# Antibody substitutions against a PepSY-like domain

A lone tyrosine stood out among the lysines and glutamates on the strands of the binding site. The target was a PepSY-like domain-containing protein from Vaginella massiliensis, and the binder an antibody Fv. Nothing was made or assayed, so all structures and outcomes are computed.

Target: MKLKNAILGFAIMLGANAFAQKTTVATSELPESARTFIVNNFGKNKIAHATKESKMGRLKEYKVYLNNGTKIEFDANGNWEEIDAKQKAVPNKIIPQKIVNHVKKAFPRAKIVKIERDRKGFDVELSNGLDLKFNPQADFLRIED

Starting binder: VH: QVQLQHSGGGLEQPGGSLRISCAASGFSVSSKDMSWVRQAPGKGLQWVSTIKSSRGRTHYADSVRGRFTVSRDTSKNMVYLQMNSLRVEDTALYYCVKVTSIGYFWGQGTLVTVSS VL: DIQMTQSPATLSVSPGETVTLSCRASQSILRYAAWYRHKAGQAPMILVSGLSGRQSGAPARFSGSGYGTEFTLTITSLQSEDFAVYYCLQDFDDPWTFGQGTKVEVK

Backbone model:
Amino acid sequence: MKLKNAILGFAIMLGANAFAQKTTVATSELPESARTFIVNNFGKNKIAHATKESKMGRLKEYKVYLNNGTKIEFDANGNWEEIDAKQKAVPNKIIPQKIVNHVKKAFPRAKIVKIERDRKGFDVELSNGLDLKFNPQADFLRIED
Amino acid sequence: QVQLQHSGGGLEQPGGSLRISCAASGFSVSSKDMSWVRQAPGKGLQWVSTIKSSRGRTHYADSVRGRFTVSRDTSKNMVYLQMNSLRVEDTALYYCVKVTSIGYFWGQGTLVTVSS
Amino acid sequence: DIQMTQSPATLSVSPGETVTLSCRASQSILRYAAWYRHKAGQAPMILVSGLSGRQSGAPARFSGSGYGTEFTLTITSLQSEDFAVYYCLQDFDDPWTFGQGTKVEVK
Repeated sequence: MKLKNAILGFAIMLGANAFAQKTTVATSELPESARTFIVNNFGKNKIAHATKESKMGRLKEYKVYLNNGTKIEFDANGNWEEIDAKQKAVPNKIIPQKIVNHVKKAFPRAKIVKIERDRKGFDVELSNGLDLKFNPQADFLRIED
Repeated sequence: QVQLQHSGGGLEQPGGSLRISCAASGFSVSSKDMSWVRQAPGKGLQWVSTIKSSRGRTHYADSVRGRFTVSRDTSKNMVYLQMNSLRVEDTALYYCVKVTSIGYFWGQGTLVTVSS
Repeated sequence: DIQMTQSPATLSVSPGETVTLSCRASQSILRYAAWYRHKAGQAPMILVSGLSGRQSGAPARFSGSGYGTEFTLTITSLQSEDFAVYYCLQDFDDPWTFGQGTKVEVK
């Protein structure tokens, strides 16, 4: 039995276990909930590029890049997880009102340029570089310096 | 003032392991995306890996996926790159980079040399 | 992955000259290219980006332009500290990718 064949098989298996697969997707391949969300909140902006990422054959996320530079990440079910508007404000309609109100009061000259969410709550980045953390009920927790 | 201090570089043999570190001051390593970027001798820069701010999601260049692991310790305000199964082509000056909406902030780097 | 291709590889010039460096992306990255200067023994210095324009601390003699796939860095009135290697990069999509560099050296 050749050592060469055993080494090759082992290397392939290790690579497959660690490899995340990123592929381009057409707009029609996005979940309907993701397409609807984009139309409702970013309707004047066209999708410039979209990808999906799988890990070990399981779909993990979609990334959508709009023609204004905004990036939106969705989970496998088409629920948004991250909106990165670069230097533009994330539309307030998307953001929990408690978060909008807190930022307006505490940082009236800043915009919310990035928002992430998960089961632990919300992370918000402001145009001045500060990061704010909120719990799942959108109550303010702290500033991350 | 943002500062990024590197440590842990050195000489290793092919197939070996090494952990390099980046100590941050002036900000929390969990508040921003943190990236590793490297420059091999006589070559340009190459992105290696990123750890995302809040959820700690990690991303890797194809050339290191499965061999390198980026992590952080918020209590010590450290970012780590665990490098396993080292190859000669991993020889480079490694930088950690703070990623923000207002710019990129780089440390001075730490040298990793892989040779037999 | 998005490839970034710089030209020229090396540029020999005298102090005080104005130079233009070029970078091409393998696909559209809108305006999201950035340029940095790297001097040996120092951390890279970001000069300009499509994200935020000229960076705080970057001298006014540096300006960037471009959209889509073609990008330039212009350096007016080269100073002694400008003899270095210049890189373009894209941060439009993961992974970040870097050009191979343009070395600006004294004639």

Numbering is sequential along each chain. Each candidate was compared with the baseline, the best design up to that point.

## Heavy-chain S31→N

The call for S31→N was that predicted binding went down. This CDR-H1 serine had rested against target D131 and E144. The asparagine variant could not be placed reliably, leaving the cause unknown.

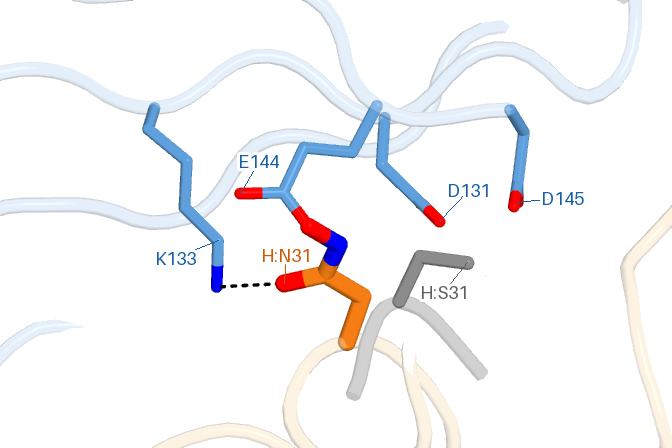
Heavy-chain S31→N with target D131 and E144, showing the old side chain in gray, the new in orange and the target in blue. Each close-up shows one of several predicted models, with close polar atoms joined by dashes; the discussion ignores those that don't recur across predictions.

## Heavy-chain T100→S

The complex bearing T100→S was likely tighter, and this candidate became the baseline. Both CDR-H3 residues only grazed target E125, but neighboring S101 gained a hydrogen bond to the target G129 backbone. Losing a methyl group may have let the loop settle.

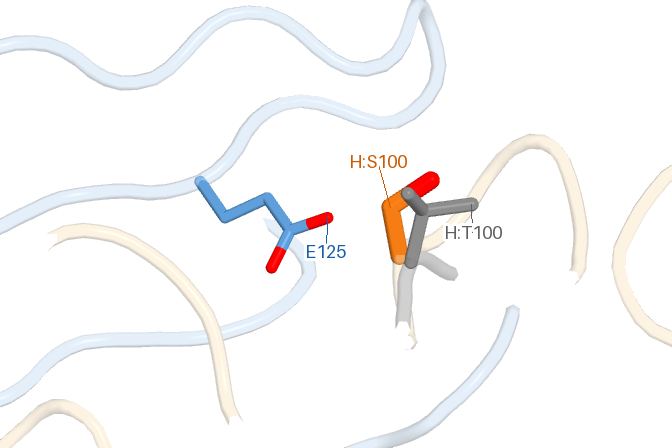
Heavy-chain T100→S with target E125.

## Heavy-chain K52→R

With K52→R, the binder was predicted to hold the target less firmly. In CDR-H2, lysine had formed salt bridges with target E73 and E82. Arginine lost E82 and approached positively charged target K63, perhaps a poor trade in this background.

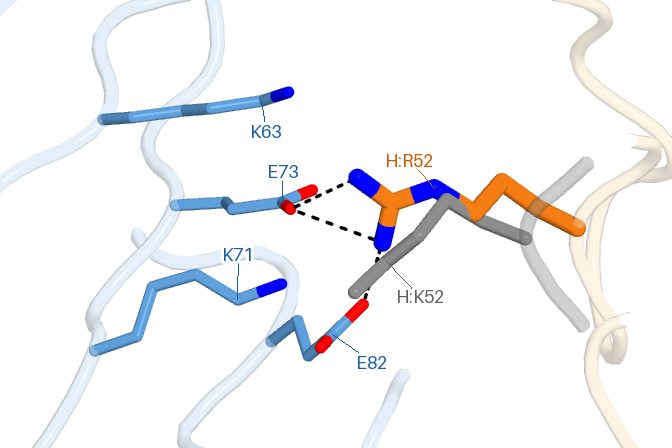
Heavy-chain K52→R with target K63, K71, E73 and E82.

## Light-chain S52→N

On this prediction, S52→N would make binding far weaker. The CDR-L2 serine had only brushed target Q87, and the variant had no dependable pose. So marginal a contact did not explain the loss.

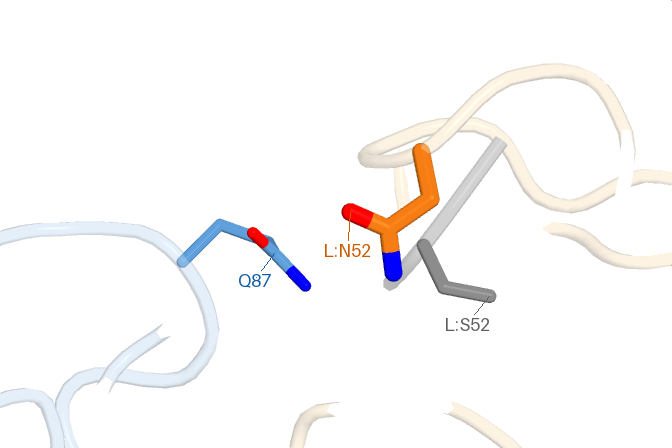
Light-chain S52→N, laid onto the earlier pose, with target Q87.

## Heavy-chain R57→F

R57→F likely gave a poorer binder than the baseline. The CDR-H2 arginine had paired with target E61 and E81, whereas phenylalanine scarcely reached target K55 and E61, and the pose moved. A wholly nonpolar ring may have suited this charged surface badly.

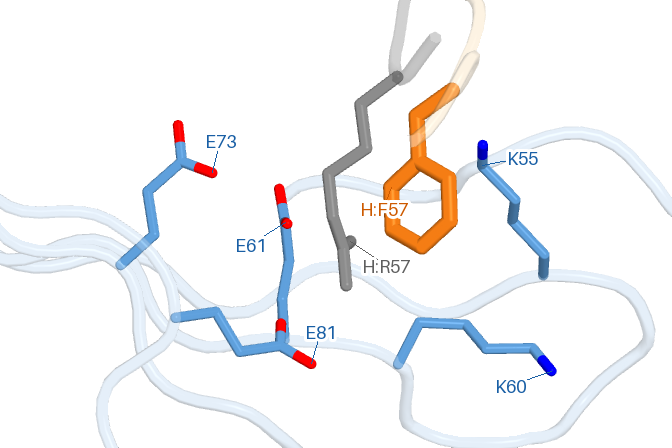
Heavy-chain R57→F with target K55, E61 and E81.

## Heavy-chain F27→N + R57→Y

For F27→N + R57→Y, the call was that predicted binding went up, and both were carried forward. In CDR-H1, N27 packed against target E144, where phenylalanine had only skimmed target D145. Y57 kept the packing on target E61 and hydrogen-bonded to E81, while heavy-chain R55 gained salt bridges to target E73 and E82. Neither substitution could be credited alone.

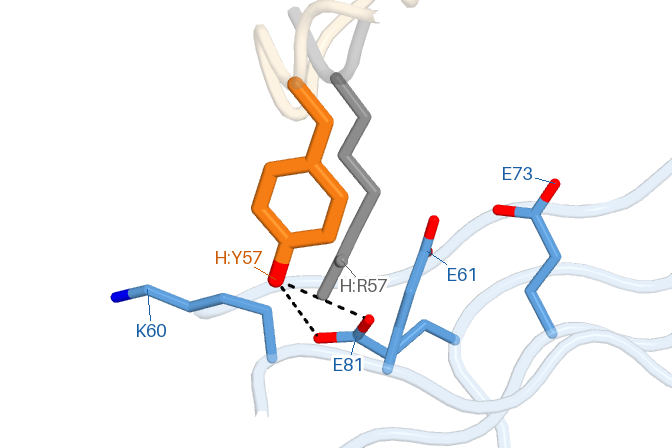
Heavy-chain R57→Y with target E61, E73 and E81.

## Heavy-chain S54→T + S100→T

The complex bearing S54→T + S100→T was likely about as tight as the baseline, which was retained. In CDR-H2, T54 preserved serine's hydrogen bonds to target E116 and D123 and added contact with E116. Position 100 stayed marginal to target E125. Opposing effects could have canceled.

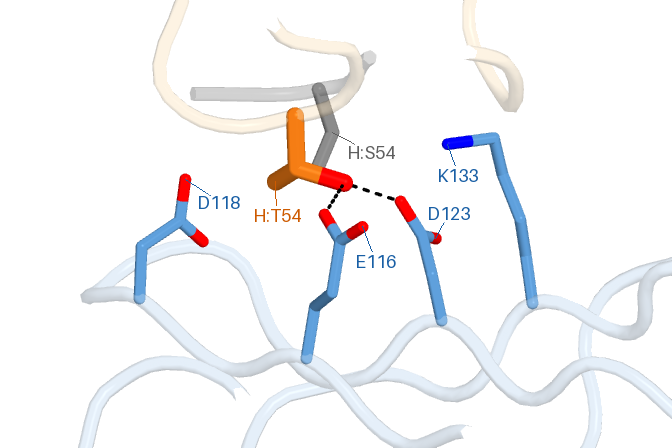
Heavy-chain S54→T with target E116 and D123.

## Heavy-chain S30→Y + light-chain D94→Q

With S30→Y + D94→Q, the modelled binder held the target about as firmly, and the baseline stood. Y30 in CDR-H1 gave up a hydrogen bond to target E144. Q94 in CDR-L3 lost a salt bridge to target K63 but kept its backbone bond to K22. Neither lost contact appeared essential.

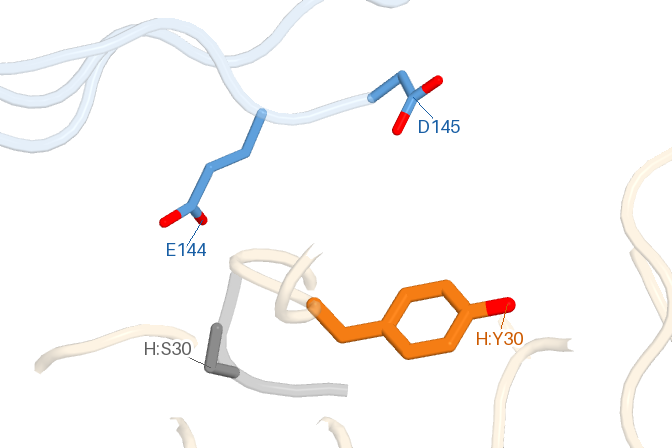
Heavy-chain S30→Y with target E144 and D145.

## Light-chain L51→F

On this prediction, L51→F would make binding stronger, and it joined the baseline. In CDR-L2, phenylalanine lost leucine's backbone bond to target Q87 but extended its packing from K86 to G69. Light-chain Y32 gained contacts with target Y65 and the G69 backbone. Glycine, lacking a side chain, plausibly left room for a flat ring.

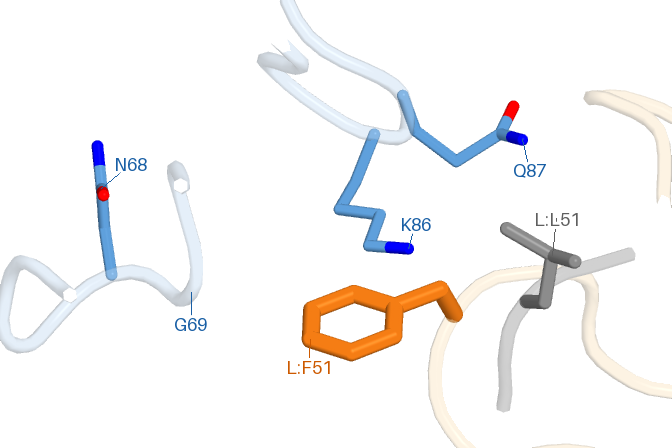
Light-chain L51→F with target G69, K86 and Q87.

## Heavy-chain K32→R + Y57→R

K32→R + Y57→R likely gave a far poorer binder. In CDR-H1, R32 reproduced lysine's contacts with target E125, G129 and D131. R57 replaced packing on target E61 with salt bridges to E61, E73, E81 and E82. These favorable-looking contacts did not account for the decline.

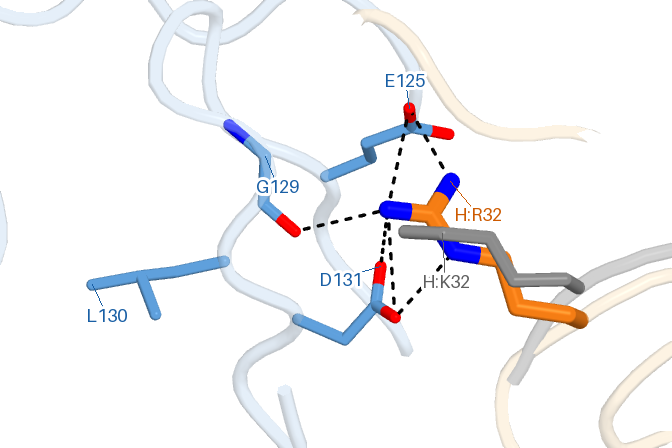
Heavy-chain K32→R with target E125, G129 and D131.

## Heavy-chain Y57→R

The call for Y57→R alone was that predicted binding went down. Arginine traded packing on target E61 for salt bridges to E61 and E73. Such pairs must repay the cost of shedding water, and tyrosine, a ring with a polar tip, may have been the better compromise. The milder loss suggested that K32→R had contributed to the preceding one.

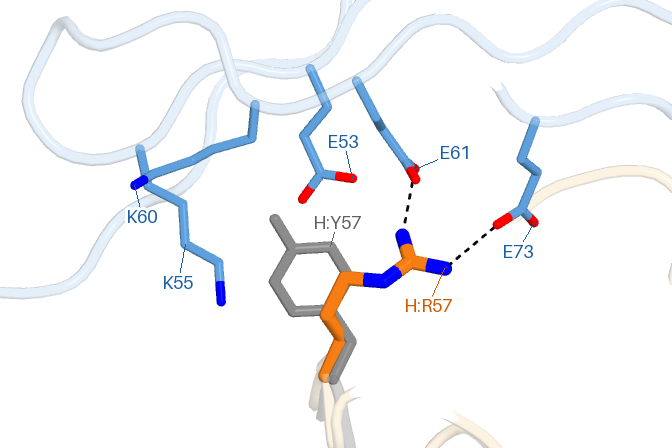
Heavy-chain Y57→R with target E61 and E73.

## Heavy-chain N27→F + K32→R + K52→R

The complex bearing N27→F + K32→R + K52→R was likely looser. F27 lost asparagine's packing on target D145. R32 kept its salt bridges but lost the bond to target G129 and neared K114. R52 exchanged target E82 for E53 and E61, retaining E73. Heavy-chain S101 and I102 also lost contacts, and no single cause was isolated.

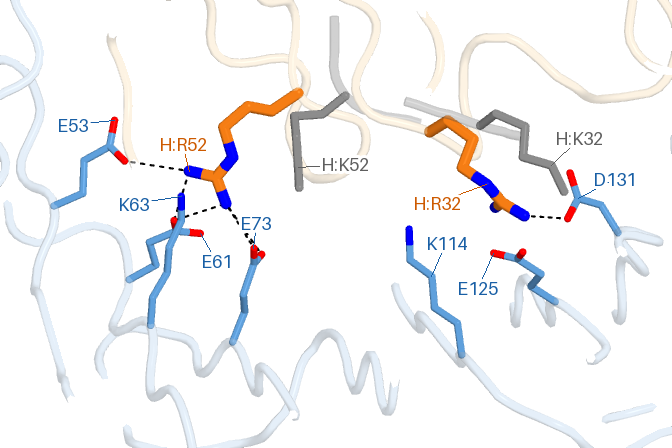
Heavy-chain K32→R + K52→R with target E53, E61, E73, K114, E125 and D131.

## Heavy-chain K52→R + Y57→R

With K52→R + Y57→R, the binder was predicted to hold the target far less firmly. R52 kept target E73 and E82 but lay near K63, K71 and K114. R57 again replaced packing with salt bridges, including one to target E73, and the pose shifted. The arginines may have competed for the same acids.

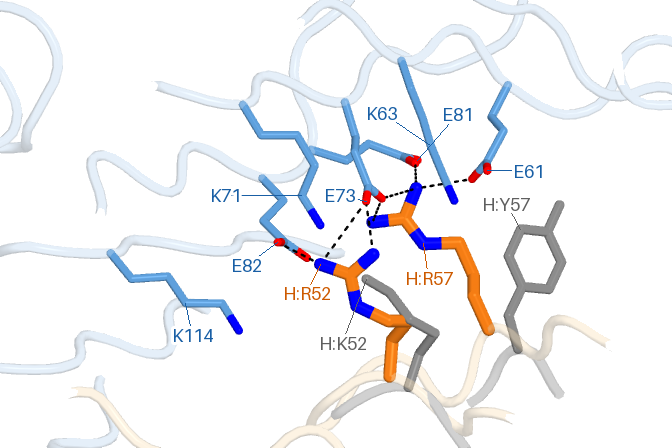
Heavy-chain K52→R + Y57→R with target K63, K71, E73, E82 and K114.

## Heavy-chain N27→F + K52→R + light-chain A33→F

On this prediction, N27→F + K52→R + A33→F would make binding stronger, and all were adopted. F27 traded packing on target D145 for glancing contacts. R52 left target E82 and K71, bridging E53, E61 and E73 near K63. Position 33 in CDR-L1 had no stable target contact before or after. Similar R52 contacts had accompanied a loss in the candidate with K32→R, so retaining K32, an indirect effect of F33, or both may have mattered.

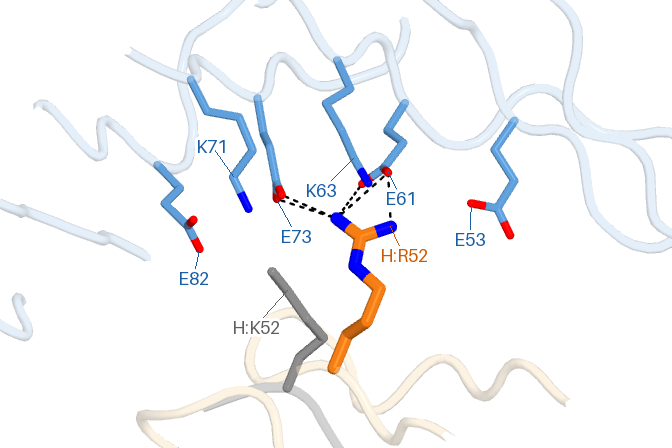
Heavy-chain K52→R with target E53, E61, E73 and E82.

## Heavy-chain Y57→R + I102→S + Y104→N

Y57→R + I102→S + Y104→N likely gave a poorer binder. R57 swapped packing on target K60 for a salt bridge to E61, while the pose moved and heavy-chain R52 lost target E53 and E61. In CDR-H3, S102 forfeited isoleucine's packing on target N128 and G129, and position 104 remained without steady contact. Their separate effects were unresolved.

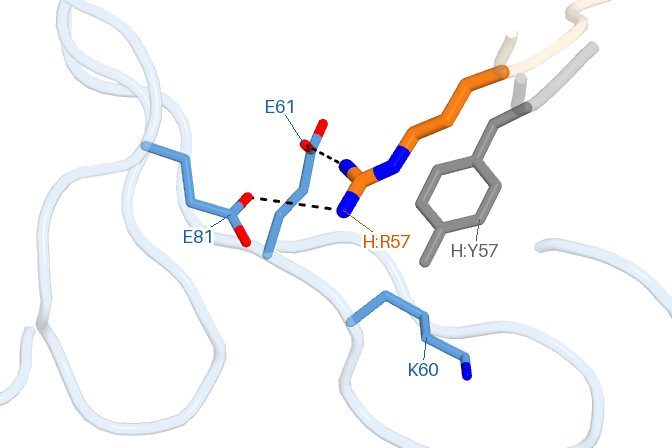
Heavy-chain Y57→R with target K60, E61 and E81.

## Final design and target preferences

The best design carried heavy-chain K52→R, R57→Y and T100→S with light-chain A33→F and L51→F. Its interface was confidently modelled, and its predicted binding far exceeded that of the start.

Final binder: VH: QVQLQHSGGGLEQPGGSLRISCAASGFSVSSKDMSWVRQAPGKGLQWVSTIRSSRGYTHYADSVRGRFTVSRDTSKNMVYLQMNSLRVEDTALYYCVKVSSIGYFWGQGTLVTVSS VL: DIQMTQSPATLSVSPGETVTLSCRASQSILRYFAWYRHKAGQAPMILVSGFSGRQSGAPARFSGSGYGTEFTLTITSLQSEDFAVYYCLQDFDDPWTFGQGTKVEVK

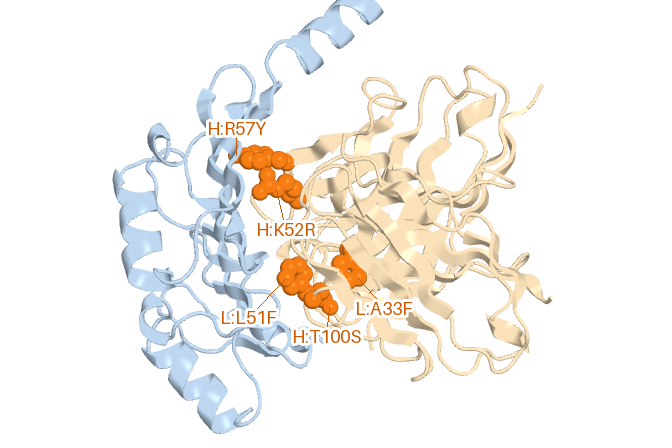
The final complex, with the target pale blue, the binder pale orange and side chains differing from the start as orange spheres.

The predictions favored aromatic packing around target Y65, G69 and K86, supplied by light-chain Y32, F51 and F92. The target's acids were met by heavy-chain K32 (at E125 and D131), R55 (at E81) and R52 (at E53, E61 and E73), although R52 was favored only in combination. Small hydroxyl residues at heavy-chain 53, 54 and 101 hydrogen-bonded to target E116 and E125, while heavy-chain I102 covered target N128 and G129. Serine was preferred at heavy-chain 100, and tyrosine at 57, beside target K60 and E61.

The predictions disfavored asparagine at heavy-chain 31 or light-chain 52, phenylalanine or arginine at heavy-chain 57, and both combinations containing heavy-chain R32. On this surface of interleaved acids and lysines, extra salt bridges were no reliable guide to better predicted binding.